Interviewer: The target is Protein S100, with this sequence: MSHPTETERCIESLIAVFQRYAGRNRKNNTLSKTEFLAFMNTELAAFTKNQKDPGVLDRMMKKLDLNCDGQLDFQEFLNLIGGLAVACHESFLSAPQKHI

The starting design is this minibinder: SSEFREFIREAIRAARANARDPKAVIEAAERVAEKYARKYGGSPEGERRARFYYVVAYLIALLIIRQAEEEEEEEEEEQ

Computed backbone of the complex, before any changes:
Amino acid sequence: MSHPTETERCIESLIAVFQRYAGRNRKNNTLSKTEFLAFMNTELAAFTKNQKDPGVLDRMMKKLDLNCDGQLDFQEFLNLIGGLAVACHESFLSAPQKHI
Amino acid sequence: SSEFREFIREAIRAARANARDPKAVIEAAERVAEKYARKYGGSPEGERRARFYYVVAYLIALLIIRQAEEEEEEEEEEQ
């Protein structure tokens, strides 16, 4: 029996977080708009607490929602996570990392 | 790719130039995304790439707004 590596734990954590917010009343593989907003305002609260444009999260979700069904699947969720990771990495490239 | 990295740097720079006004930060990053996204389209793959520029621009805007707020809090604590 092998123990998970740090990368494997990160992947498992992302899956767990997605499933915690997706389909709370039904086991489905998508986030509704309400669930997406709950995720952003809870798990990424530091990024959302001080922005004043009520439509920015809506516009972001519309761009993430590739099949235009009003829901985000796990792949679309990972596009969000990957975009954030790249933005943070480039922003802090020449300096010590700060808390996300 | 170098284009995407140039986009990231340009978006960060534009957002930082407006860091004291969150609405302006979002608008500045969005304009950079539009500049890069407009060369893609007319195919499903081009559409996905165009959309991703906007997603990243919005995330950059939120990051810069957060960083500016943290800097203001640190300055207030020093006073």

Designer: Structures and binding changes alike come from a computational model, not from measurement.

Interviewer: Imagine the binder with just Y58L. How does its affinity compare?

Designer: Predicted affinity is roughly unchanged, so Y58 stays. On the binder's third helix, the tyrosine lies against target V56, R59 and M60 and hydrogen-bonds to R59. Leucine loses that bond and V56 but still meets R59 and M60, which suggests that nonpolar contact does much of the work here.

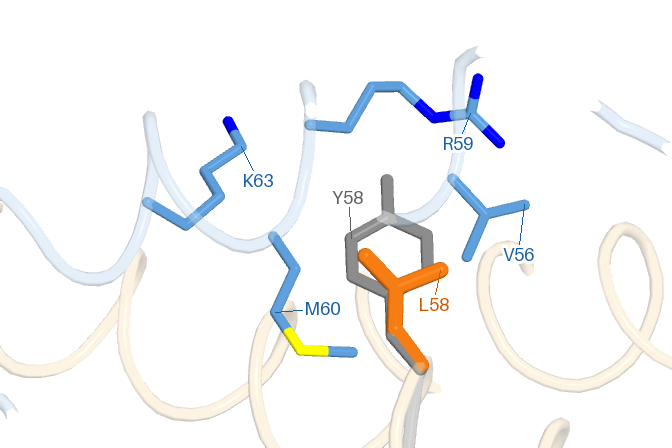
Y58L beside target V56, R59, M60 and K63, with the old side chain gray, the new one orange and target residues blue. In every panel, a dashed line is a polar contact in that particular model; the discussion ignores those that don't recur across predictions.

Interviewer: Is V55L a gain-of-affinity change?

Designer: Yes, predicted affinity improves greatly, and this becomes the working design. Valine, also on the third helix, touches target K63 and L64, whereas the longer leucine reaches M60 and L80. It probably fills that hydrophobic patch better. The binder's first helix also gains contact with target G83 and A87, though some contacts elsewhere are lost.

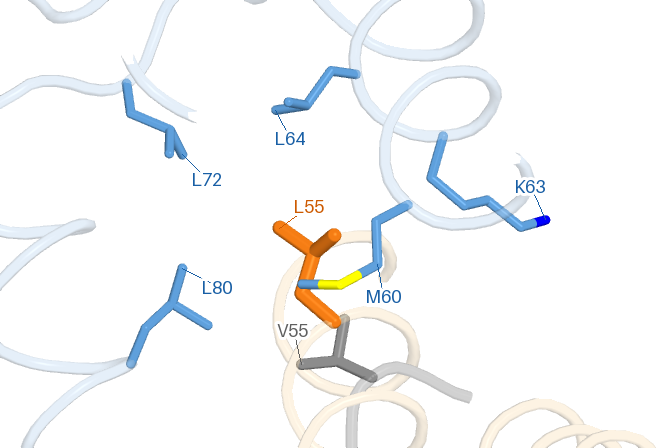
V55L with target M60, K63, L64, L72 and L80.

Interviewer: Would R51K make the working design worse or better at binding?

Designer: Worse, by prediction, so R51 stays. Here the arginine rests against target L64, N67 and C68, hydrogen-bonds to the Q71 backbone and forms a salt bridge with E76. Lysine keeps only N67. The charge is the same, so the likely loss is arginine's reach and its broad, hydrogen-bonding tip.

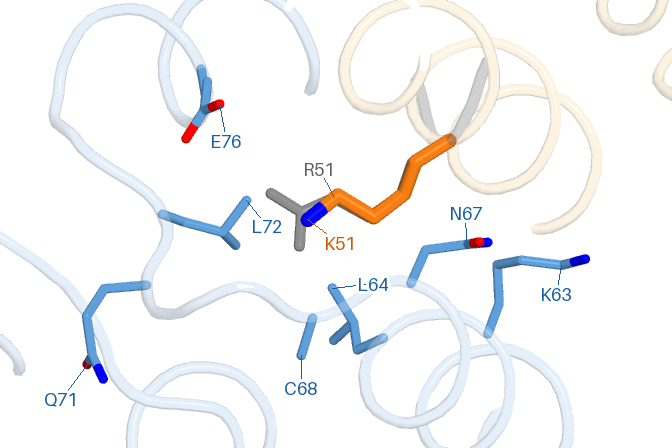
R51K among target residues including L64, N67, Q71 and E76.

Interviewer: Is F4L/V56Q/E69K neutral for binding?

Designer: No, it is predicted to help, and all three changes enter the working design. Binder V56 only grazes target L80 and G83, while glutamine sits against both and hydrogen-bonds to the L80 backbone. Position 4, on the first helix, loses its hold on target G83, and position 69 on N50. The glutamine is a plausible source of the gain, but its effect can't be separated from the others.

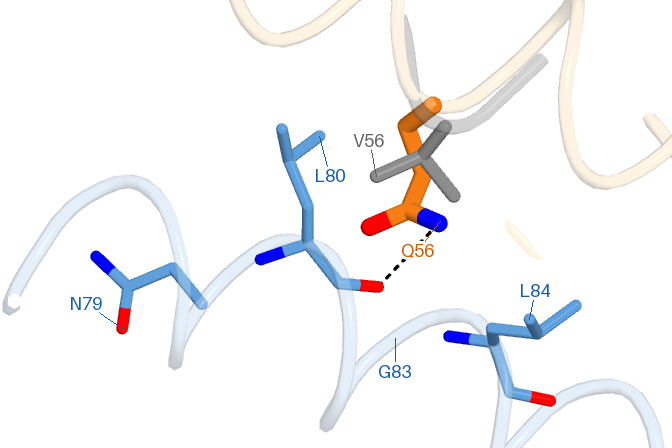
V56Q with target N79, L80, G83 and L84.

Interviewer: On this new background, is binding diminished by R51K?

Designer: Yes, predicted binding falls sharply, and arginine is kept. Again lysine touches only target N67, giving up L64, the bond to the Q71 backbone and the salt bridge with E76. In this arrangement, positive charge alone seems insufficient.

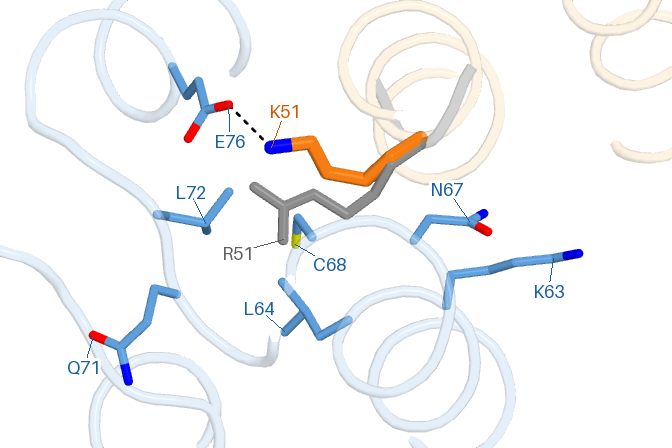
R51K near target L64, N67, Q71 and E76.

Interviewer: Picture the working design with L63V alone. How does that compare?

Designer: It has higher predicted affinity and becomes the working design. Leucine, on the third helix, contacts target A87 and C88. Valine keeps both and adds F47, while binder L62 loses F47. A compact side chain may settle more comfortably between these target helices.

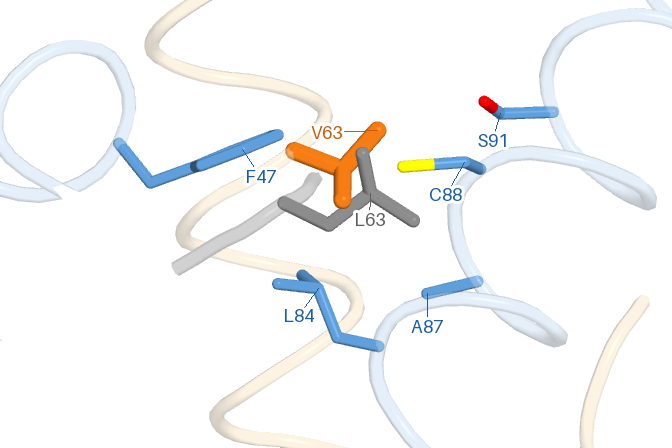
L63V with target F47, L84, A87, C88 and S91.

Interviewer: Does R16H/Q56F/I65Q gain affinity?

Designer: No, predicted affinity drops steeply, and the changes are discarded. Beforehand, binder R16 hydrogen-bonds to target S91 and S94, Q56 bonds to the G83 backbone, and I65 leans on N50 and Q51. Afterward, the model cannot place the binder reliably. Phenylalanine might crowd G83, but no one change can be blamed.

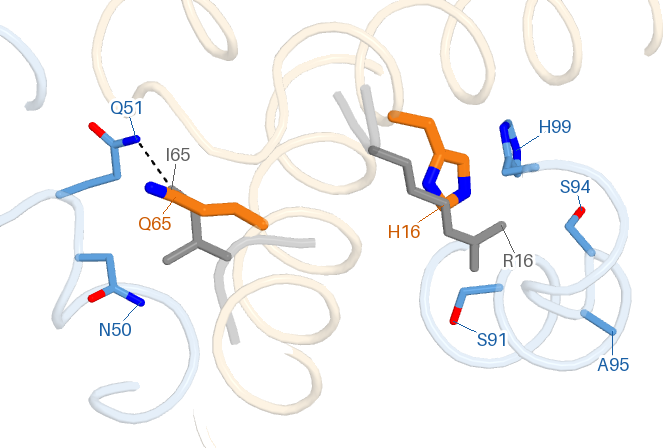
I65Q and R16H with target N50, Q51, S91, S94, A95 and H99.

Interviewer: Would R51H make binding worse or better?

Designer: Neither, by prediction, and R51 remains. In the current working design's model, the arginine simply rests on target K63, without the earlier bonds to Q71 and E76. Histidine makes the same contact. Arginine's value seems to depend on whether it reaches those polar partners.

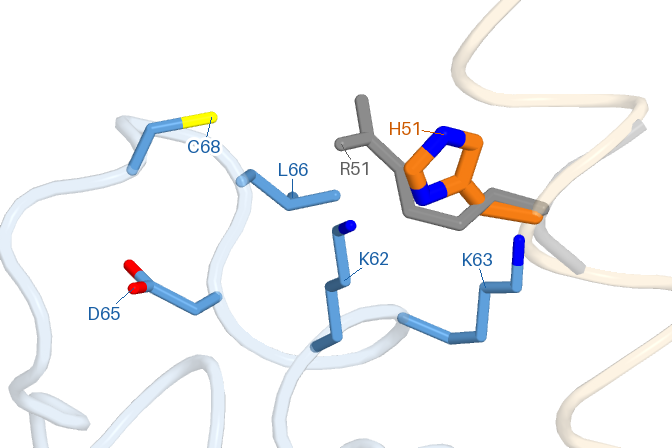
R51H with target K62, K63, D65, L66 and C68.

Interviewer: Is R5N/R16N/R66M a neutral combination?

Designer: Yes, it is predicted to be neutral, and it isn't adopted. On the binder's first helix, the asparagines give up R5's salt bridge with target E90 and R16's hydrogen bonds to S91 and S94. Methionine at 66 covers target A46 and F47 as arginine does. Those polar links may add little because water competes for them, although the changes could also offset each other.

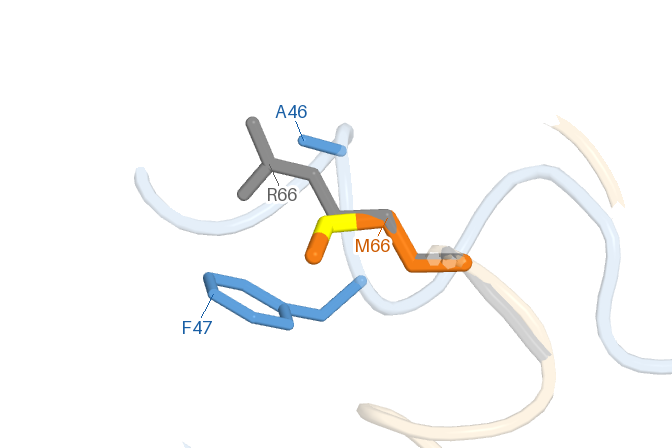
R66M against target A46 and F47.

Interviewer: Does L62E diminish binding?

Designer: Yes, greatly in the prediction, so L62 stays. Leucine on the third helix fits against target Q51 and M60. Glutamate hydrogen-bonds to Q51 but lies against the nonpolar F47 and V56. The binder shifts, rearranging its first helix's contacts. Burying a charge among greasy side chains probably costs more than the new bond repays.

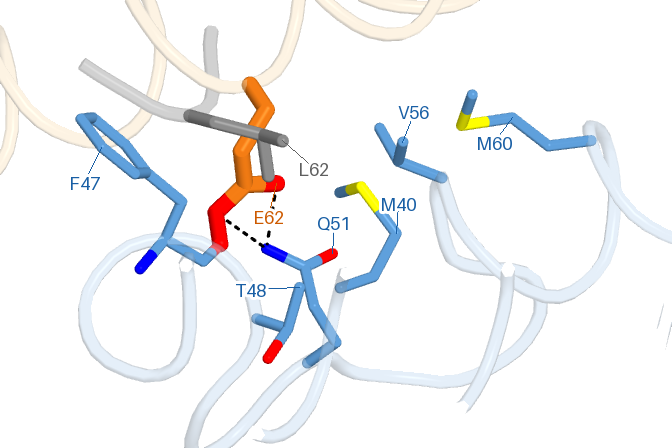
L62E with target M40, F47, T48, Q51, V56 and M60.

Interviewer: Suppose the only difference is V63P. What happens to affinity?

Designer: It is predicted to be lower, and valine stays. Proline keeps target F47 and C88 and swaps A87 for L84, while binder R16 loses its bonds to S94. The local contacts look similar, so I suspect the backbone: proline lacks the amide hydrogen a helix needs and may distort this one.

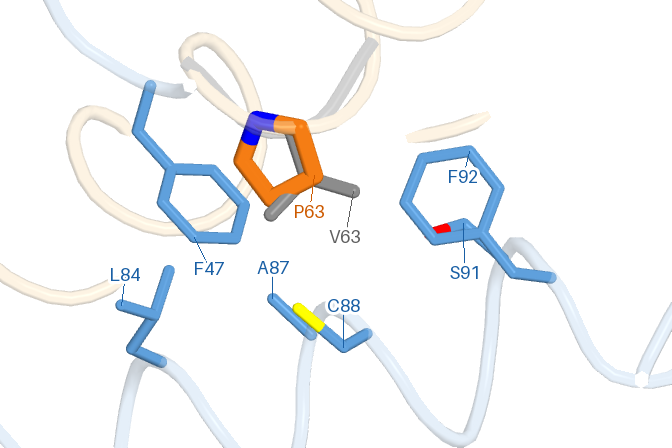
V63P with target F47, L84, A87, C88, S91 and F92.

Interviewer: Is there affinity to be gained from Q67E?

Designer: No, predicted affinity is about the same, and Q67 is retained. Toward the end of the third helix, both glutamine and glutamate hydrogen-bond to target S91. Either can accept a bond from serine, which may be all this spot requires.

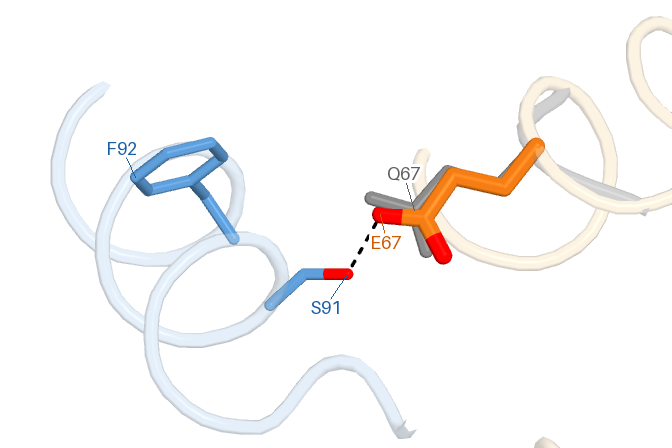
Q67E with target S91 and F92.

Interviewer: What about R66M on its own, worse or better?

Designer: The model favors neither, so the working design is unchanged. Both side chains lie across target A46 and F47. That suggests arginine contributes through its long hydrocarbon stem, which methionine can mimic without the charge.

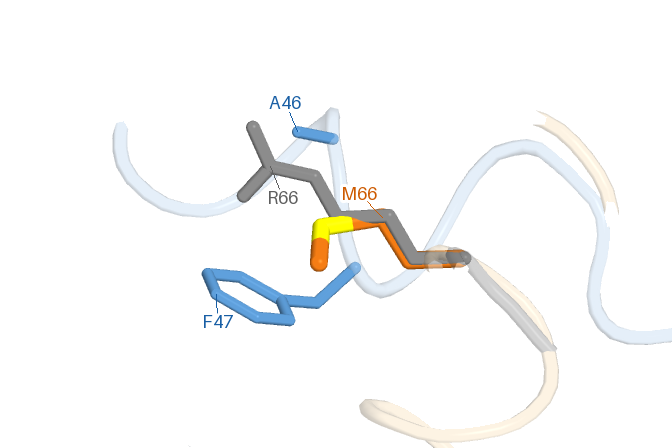
R66M on its own beside target A46 and F47.

Interviewer: Does F52R/Y58Q/L62M leave binding as it is?

Designer: No, it is predicted to be detrimental and is dropped. Binder position 52 has no stable target contact before or after. Glutamine at 58 keeps target M60 and hydrogen-bonds to K63 and the V56 backbone, but loses R59. Methionine at 62 keeps M60 and trades Q51 for M40 and F47. The binder's second helix also loses contact with the target loop from Q51 to D53. That, or the more polar residue at 58, could matter, but neither is isolated.

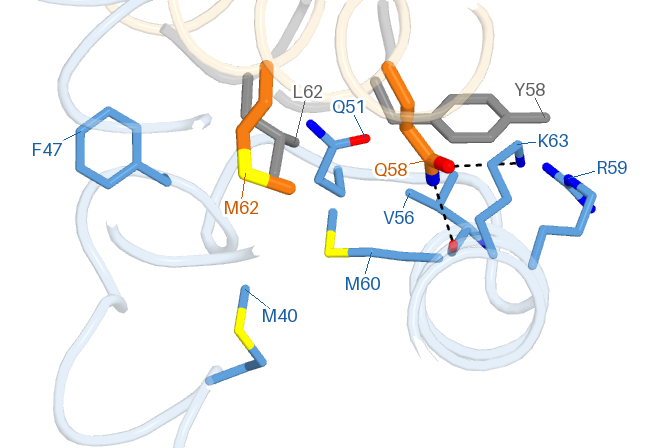
Y58Q and L62M with target residues including M40, F47, V56, R59, M60 and K63.

Interviewer: Is binding diminished in E30F/L59W/L62N?

Designer: Yes, the predicted loss is large, and no dependable binding arrangement emerges, so none is kept. In the working design, E30 on the second helix pairs with target R59, L59 nestles among M60, L80, G83 and L84, and L62 meets Q51 and M60. Removing the salt bridge, crowding the pocket with tryptophan and putting polar asparagine at 62 could each contribute.

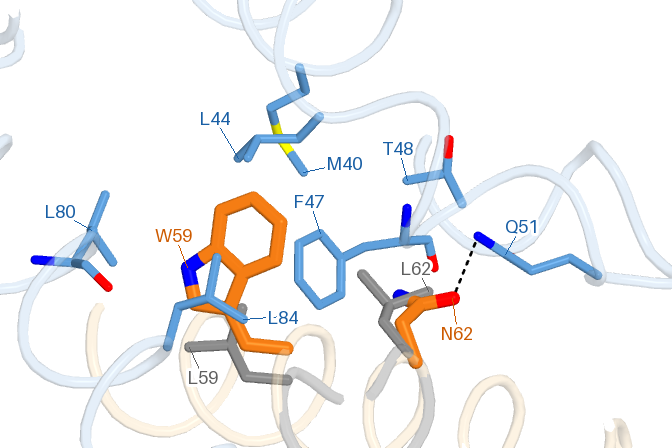
L59W and L62N with target residues including F47, Q51, L80 and L84.

Interviewer: Imagine R51Q/V63T/R66Q. How does it compare with the working design?

Designer: Predicted affinity is much lower, and it isn't carried forward. The glutamines preserve the contacts with target K63 at position 51, and with A46 and F47 at position 66. Threonine keeps A87 and C88 but loses F47, and the binder loses some contact with the target loop around K52. A hydroxyl may sit poorly in valine's nonpolar niche, but these modest contact changes don't fully explain so large a drop.

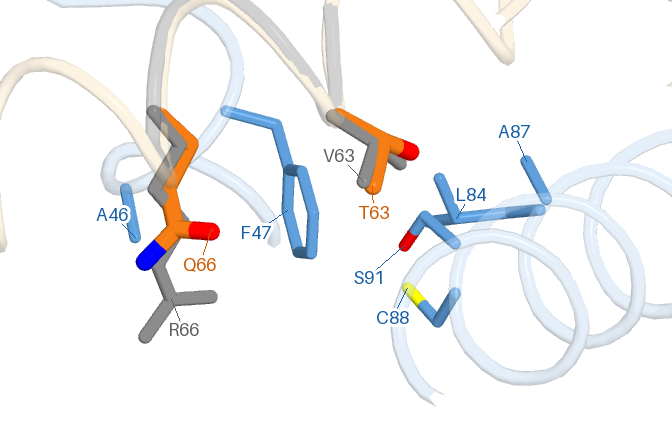
V63T and R66Q with target A46, F47, L84, A87, C88 and S91.

Interviewer: Which design is best overall?

Designer: The one carrying F4L/V55L/V56Q/L63V/E69K. It is predicted to bind far better than the start, with a confidently modelled interface.

Its sequence is: SSELREFIREAIRAARANARDPKAVIEAAERVAEKYARKYGGSPEGERRARFYYLQAYLIALVIIRQAKEEEEEEEEEQ

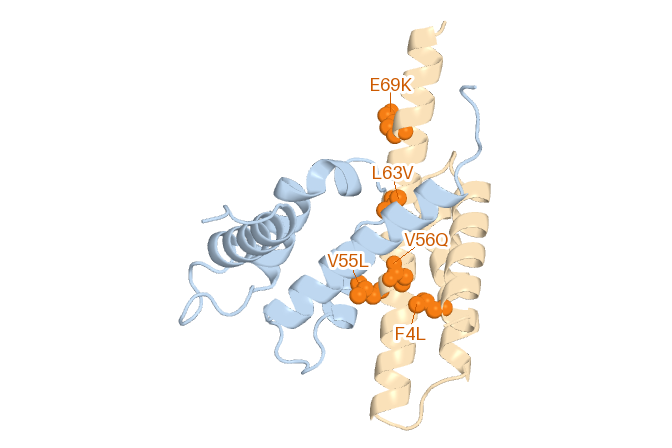
The final complex, with the target pale blue, the binder pale orange and side chains that differ from the start as orange spheres.

Interviewer: What does this target want from a binder?

Designer: The predictions favor a helix laying well-sized nonpolar side chains along the target's hydrophobic surface around F47, M60, L64, L80, L84 and A87. On the binder, that means leucine over valine at 55, valine over leucine at 63, and leucine retained at 62. L59 sits centrally, though it is never changed alone. Position 58 accepts tyrosine or leucine. Glutamine at 56 can bond to the target backbone, but its support comes from a combined change.

The edges look more forgiving: binder position 66 takes arginine or methionine, and 67 glutamine or glutamate. Arginine at 51 is favored over lysine when it reaches target Q71 and E76, while histidine serves when it only rests on K63. Binder E30 pairs with target R59, though its contribution isn't isolated.

The predictions argue against negative charge at 62 and proline at 63. More tentatively, since the evidence comes from combinations, they discourage bulky aromatics at 56 or 59 and neutral polar side chains at 62 or 63.